This site on the PadR family transcriptional regulator from Thermosulfidibacter takaii mixes hydrophobic side chains with acidic and basic ones, across helices, strands and loops. A binder has to cover the nonpolar surface without stranding the charges beside it. All structures and binding effects here are computed, not measured.

Target sequence: MYSKRIYIKDRKMSGILNQSYLMTLWILGQLLERPLHGYEILQKVRREPMWANLNPGGLYRILRDMERKGLVISQWSLGGGPPKRVYMVTDFGGRWFVQQRDVLKEHIQFLNGLLKSMEGGE

Starting antibody Fv: VH: QVQLQQSGAEVKKPGESLKISCKGSGYSFEFYEIGWVRQMPGKGLEWMGIILPAQSIIRYSPSFQGQVTISADKSISTAYMQWSSLKASDTAMYYCARLPRIQLKPSPDDDPDNTAIWGQGTMVTVSS VL: DIQMTQSPSTLSASVGDRVTITCRASQSILNLLAWYQQKPGKAPKLLIYQASNLASGVPSRFSGSESGTEFTLTISSLQPDDFATYYCQQYYSNPFTFGQGTKLEIK

Predicted structure:
Amino acid sequence: MYSKRIYIKDRKMSGILNQSYLMTLWILGQLLERPLHGYEILQKVRREPMWANLNPGGLYRILRDMERKGLVISQWSLGGGPPKRVYMVTDFGGRWFVQQRDVLKEHIQFLNGLLKSMEGGE
Amino acid sequence: QVQLQQSGAEVKKPGESLKISCKGSGYSFEFYEIGWVRQMPGKGLEWMGIILPAQSIIRYSPSFQGQVTISADKSISTAYMQWSSLKASDTAMYYCARLPRIQLKPSPDDDPDNTAIWGQGTMVTVSS
Amino acid sequence: DIQMTQSPSTLSASVGDRVTITCRASQSILNLLAWYQQKPGKAPKLLIYQASNLASGVPSRFSGSESGTEFTLTISSLQPDDFATYYCQQYYSNPFTFGQGTKLEIK
Repeated sequence: MYSKRIYIKDRKMSGILNQSYLMTLWILGQLLERPLHGYEILQKVRREPMWANLNPGGLYRILRDMERKGLVISQWSLGGGPPKRVYMVTDFGGRWFVQQRDVLKEHIQFLNGLLKSMEGGE
Repeated sequence: QVQLQQSGAEVKKPGESLKISCKGSGYSFEFYEIGWVRQMPGKGLEWMGIILPAQSIIRYSPSFQGQVTISADKSISTAYMQWSSLKASDTAMYYCARLPRIQLKPSPDDDPDNTAIWGQGTMVTVSS
Repeated sequence: DIQMTQSPSTLSASVGDRVTITCRASQSILNLLAWYQQKPGKAPKLLIYQASNLASGVPSRFSGSESGTEFTLTISSLQPDDFATYYCQQYYSNPFTFGQGTKLEIK
């Protein structure tokens, strides 16, 4: 079943599988394990081949957007070194993350259909 | 000690305004959503709405939209619920609460940040 | 709105009994289902989160399970302290609705 983008406060539907959406999900998955500094997020994201060339400006634009939407929050860490911006997932961000499972399943079903077509059934 | 402390019981007349409070302590208040729940006498629990204090993002249950105002003052770790004009049907117990956290992997840790916490409740009585 | 249909409304049981309370969601809520216990004059207390995870300090005789959109709270051997009202709540999407409640009474 194809779903168009629907704006719902607790569940934001995206009918478009794009890099920003995928990176947002990936970052939320990391932050659900523990809070991370922005630098740590950048290093982790760059380990993925599809994002190996991500520049810091691109990442921080995504993080600002995520914070604006209430998916994450950040604060300055006053540890033993220079202040660093620490990001953590909000409860809303966690709910949004798990809600995307069905959205991704729909996209996977579509992509599997494409692959099957490319294999030339008949 | 993580806790939510609510303001005391209120006895009011129809048409009066009211603001009740919920003060969080023992945790980083602004980073966790605070929800509000109504329980009318002898009845079940009703979800009213929720706020994320850090961004002041508020989501109401449709049946309470426009009936109450939810707000927070993160500088004093306090969330509020407010009526501009009370009705007799607003007579109820009102709770503030944190929802259960979402965990991708089970944690055996008794970290207070991982538990759902309820305030003790504020009884509001509205009668002429 | 996601409706949570809880049954039974009232349950009479004896100490030592195995009891089961169910909630059915009107649509998928994944595992974002909580169970609460409430005693008269007191705030609800979390028993189970994410359908099956036992909250800290809750006795192991409490357990939760799920099958599709049906969720079950089980008390394996009822104790005197367990006579209370029980509620389910979905916290998948706003509004985060509760079931109607189950009053568990001593027989």

Numbering runs sequentially along each chain. Antibody residues are marked heavy or light, and all others belong to the target. Each mutant is built on and compared with the reference, the best design so far.

## Heavy 32, 55 and 104

Following heavy Y32->W, Q55->M and L104->V, predicted binding is reduced. In CDR-H2, heavy M55 rests against target E67 but gives up glutamine's hydrogen bonds to the E67 and V72 backbone. In CDR-H3, the shorter heavy V104 keeps target L32 and loses F97. Either loss could matter, while heavy W32, like the tyrosine, only grazes D91.

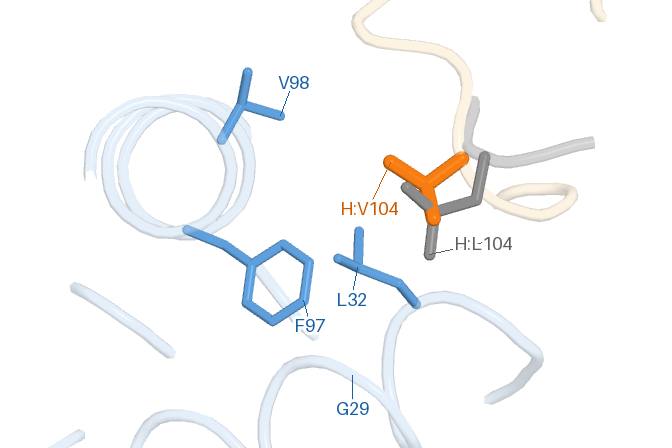
Heavy L104->V near target L32 and F97, with the old side chain gray, the new one orange and target residues blue. Throughout, dashed lines are the polar contacts of just the one model drawn; some don't hold up in repeat predictions, and the text doesn't count them.

## Heavy 31 and 55, light 94

With heavy F31->I, heavy Q55->R and light N94->L, predicted binding strength seems higher than for the reference. In CDR-H1, heavy I31 keeps target I73 but lets go of Q75 and M88. Heavy R55 trades the old hydrogen bonds for one to the R68 backbone and packs against R68 and G70. Light 94 has no stable contact either way. Arginine's reach may help, though its contribution is not isolated. All three mutations carry forward.

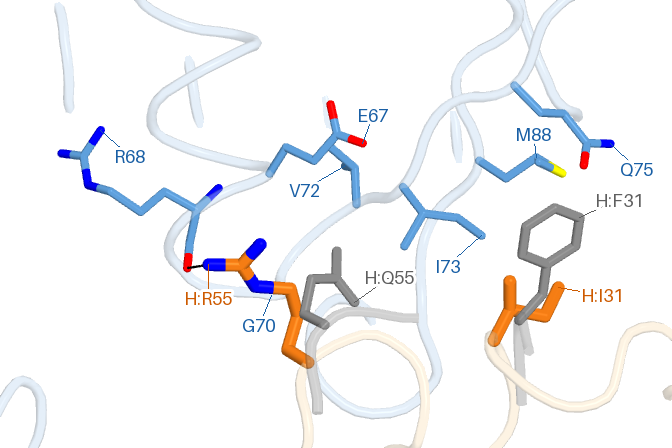
Heavy F31->I and Q55->R near target R68, G70, I73 and M88.

## Heavy 104, light 28

The mutant with heavy L104->S and light S28->T may well bind less tightly than the reference, the model predicts. Small, polar serine gives up leucine's packing on target L32 and F97, probably leaving that hydrophobic patch uncovered. Light 28 stays peripheral.

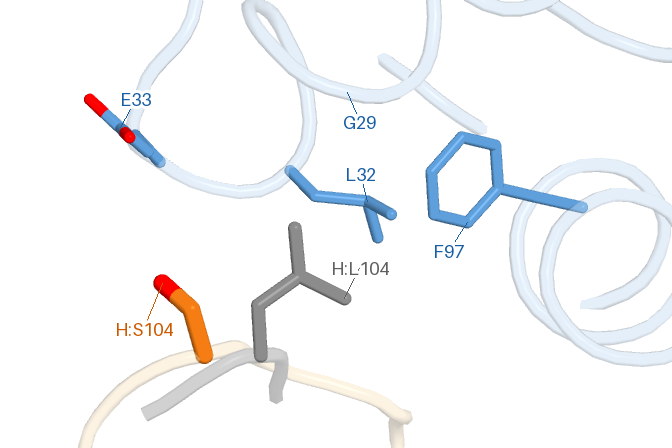
Heavy L104->S near target L32 and F97.

## Heavy 33 and 102

Following heavy E33->Q and I102->F, predicted binding is sharply reduced. The model cannot place this mutant reliably, so its contacts are unknown. In the reference, heavy E33 forms a salt bridge with target R95, and heavy I102 lies against R95 and V98. Lost charge, added bulk or both could be responsible.

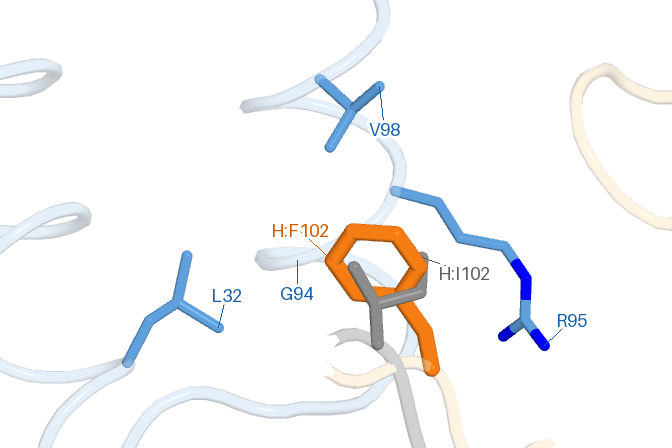
Heavy I102->F with target G94, R95 and V98.

## Heavy 52

Predicted binding strength for heavy L52->M seems level with the reference. Methionine keeps target F92 but loses G70 and T90, with small packing shifts elsewhere. This CDR-H2 position appears to tolerate either hydrophobic chain, and leucine stays.

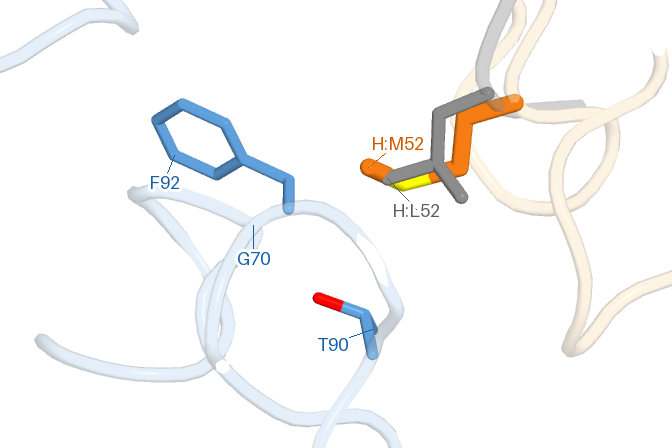
Heavy L52->M near target G70, T90 and F92.

## Light 30, 91 and 92

The mutant with light L30->W, Y91->W and Y92->F is expected to bind about as tightly as the reference. Light W30 covers target V98 and R101 as leucine does, and light 91 still only brushes R95. In CDR-L3, light F92 keeps the packing and backbone hydrogen bond with Q99 and adds V98, so the tyrosine hydroxyl looks dispensable. None is kept.

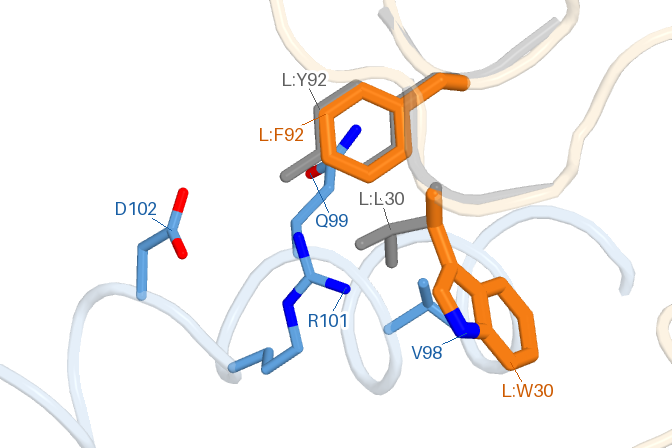
Light Y92->F and L30->W near target V98, Q99 and R101.

## Heavy 58

Following heavy I58->V, predicted binding is essentially unaltered. Neither side chain holds a contact with the target, and the reference stands.

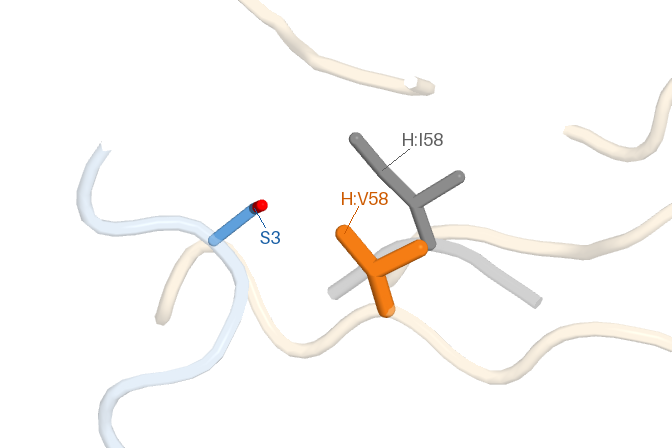
Heavy I58->V with target S3.

## Heavy 104, light 91 and 92

With heavy L104->F, light Y91->G and light Y92->Q, predicted binding strength seems far below the reference. Heavy F104 keeps target L32 and F97 and adds V98. Light Q92 retains the backbone hydrogen bond to Q99 but loses the packing. Light 91 hardly meets the target, so any harm from glycine may come through a looser CDR-L3. The causes cannot be separated.

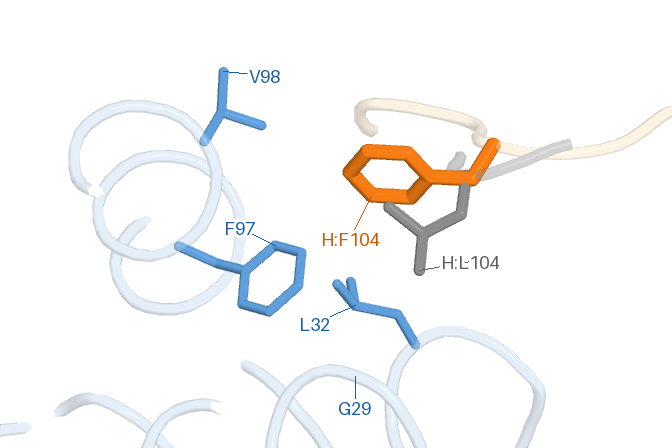
Heavy L104->F near target L32, F97 and V98.

## Heavy 30

Taken alone, heavy E30->L may well tighten binding, according to the prediction. Glutamate only skims target I73, whereas leucine packs against it, a better chemical match for this hydrophobic strand residue. Heavy R55 also gains a hydrogen bond to the E67 backbone, and heavy R59 settles against F92. This mutant becomes the reference.

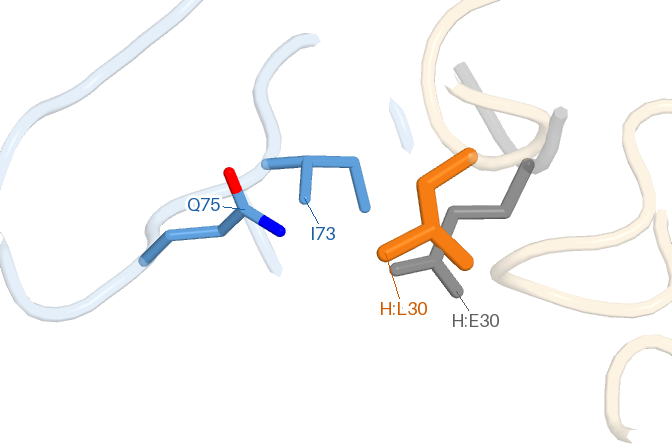
Heavy E30->L near target I73 and Q75.

## Heavy 33 and 59

Following heavy E33->S and R59->Q, predicted binding is reduced. Serine replaces an acid that sits close to acidic target D91 and hydrogen-bonds to it, but forfeits the R95 salt bridge and the packing on D91 and F92. Heavy Q59 also leaves F92, and heavy R101 loses its salt bridge to D91. Relieving like-charge contacts apparently does not repay these losses.

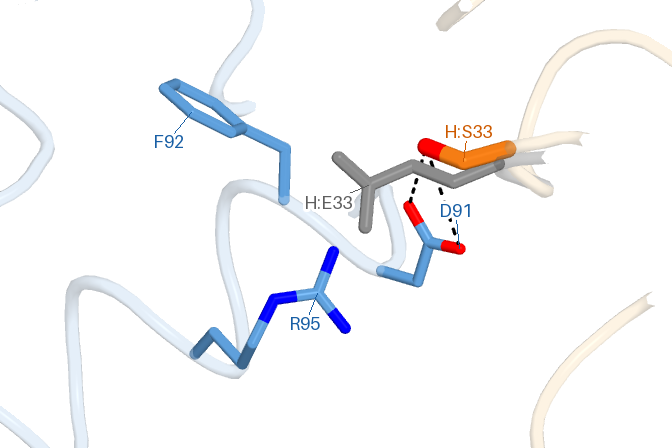
Heavy E33->S near target D91, F92 and R95.

## Light 92

Predicted binding strength for light Y92->R seems lower than for the reference. Arginine keeps the backbone hydrogen bond to target Q99 and gains a salt bridge with D102, but no longer packs on Q99. The ring's packing is probably worth more than this ion pair, and tyrosine stays.

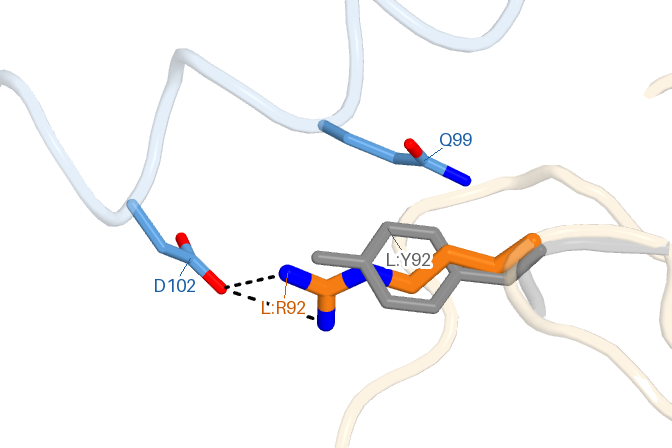
Light Y92->R near target Q99 and D102.

## Heavy 28, light 94

The mutant with heavy S28->N and light L94->S may well bind more tightly than the reference, by prediction. Heavy N28 reaches target Q75 with a hydrogen bond that serine does not make, while light 94 remains out of contact. Heavy L52 gains packing on F92, and heavy R55 loses its bond to E67. The amide pairing is a plausible but unisolated cause. Both mutations carry forward.

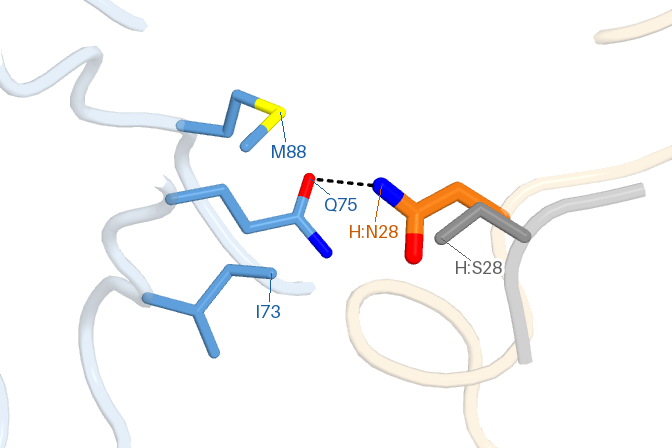
Heavy S28->N near target I73, Q75 and M88.

## Light 93

Following light S93->Y, predicted binding is about the same. Tyrosine packs on target Q99, which serine only grazes, but heavy K105 loses its salt bridge to target E33. The changes may offset each other, and serine stays.

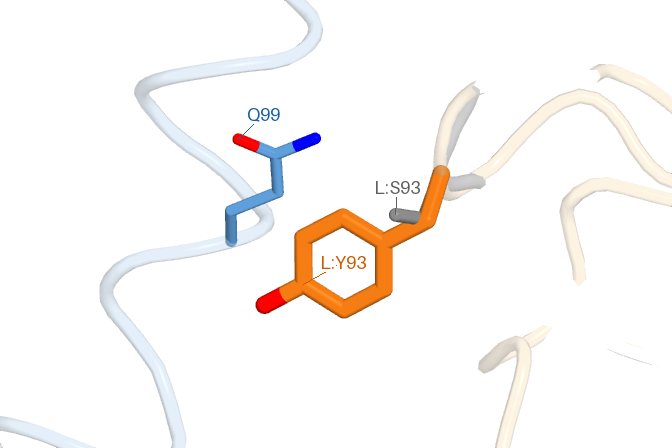
Light S93->Y near target Q99.

## Heavy 105

Predicted binding strength for heavy K105->R seems level with the reference. Either positive side chain pairs with target E33 from CDR-H3, and lysine is retained.

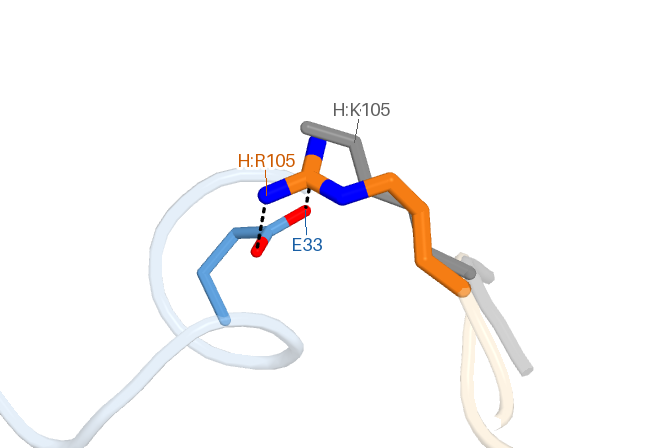
Heavy K105->R near target E33.

## Heavy 31 and 99, light 92

Together, heavy I31->L, heavy L99->F and light Y92->T are expected to weaken binding. Heavy L31 preserves the packing on target I73 and M88 and the backbone hydrogen bond with D91, and heavy 99 stays marginal. Light T92 loses the packing on Q99, the likeliest visible cause given the other nonaromatic replacements there.

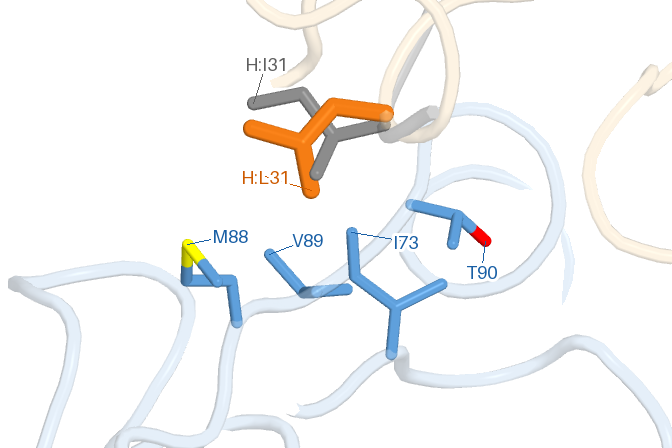
Heavy I31->L near target I73 and M88.

## Heavy 104, light 92

Following heavy L104->Y and light Y92->R, predicted binding is reduced. Heavy Y104 keeps target L32 and F97, adds V98 and hydrogen-bonds to the G94 backbone. Light R92 pairs with D102 but loses its hold on Q99. That arginine is unfavorable by itself, so the effect of heavy Y104 remains unclear.

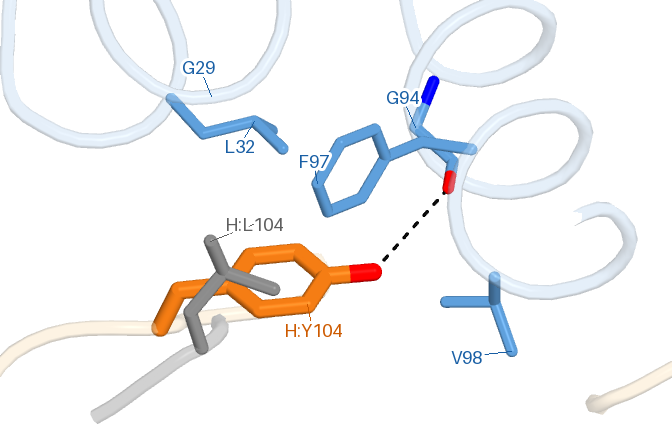
Heavy L104->Y near target L32, G94, F97 and V98.

## What the target wants

The best design carries heavy S28->N, E30->L, F31->I and Q55->R, plus light N94->S. It is predicted to bind far better than the starting Fv, with a confidently modelled interface.

Final sequence: VH: QVQLQQSGAEVKKPGESLKISCKGSGYNFLIYEIGWVRQMPGKGLEWMGIILPARSIIRYSPSFQGQVTISADKSISTAYMQWSSLKASDTAMYYCARLPRIQLKPSPDDDPDNTAIWGQGTMVTVSS VL: DIQMTQSPSTLSASVGDRVTITCRASQSILNLLAWYQQKPGKAPKLLIYQASNLASGVPSRFSGSESGTEFTLTISSLQPDDFATYYCQQYYSSPFTFGQGTKLEIK

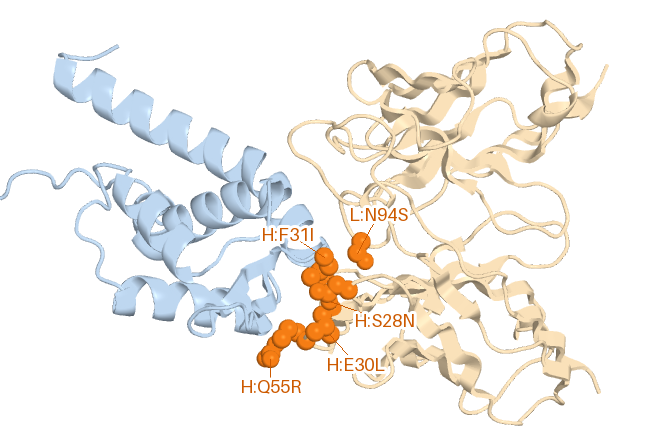
The final complex, with the target pale blue, the binder pale orange and side chains that differ from the start as orange spheres.

The predictions favor aliphatic side chains at heavy 30 and 31 over target I73 and M88, with leucine at heavy 30 the only gain isolated by a single mutation. Asparagine at heavy 28 suits Q75, arginine at heavy 55 reaches the R68 backbone, and leucine or methionine at heavy 52 covers F92.

At the center, they favor keeping an acid at heavy 33 for target R95, arginine at heavy 101 for D91, and isoleucine at heavy 102 against R95 and V98. Leucine at heavy 104 covers target L32 and F97. Every replacement there fares worse, though always alongside other mutations. Light 92 prefers an aromatic ring against Q99, and heavy 105 accepts lysine or arginine opposite target E33.

The predictions argue against neutralizing heavy 33, shrinking heavy 104 or trading the light 92 ring for a polar or charged side chain. Extra bulk at light 30 or 93 brings no predicted gain.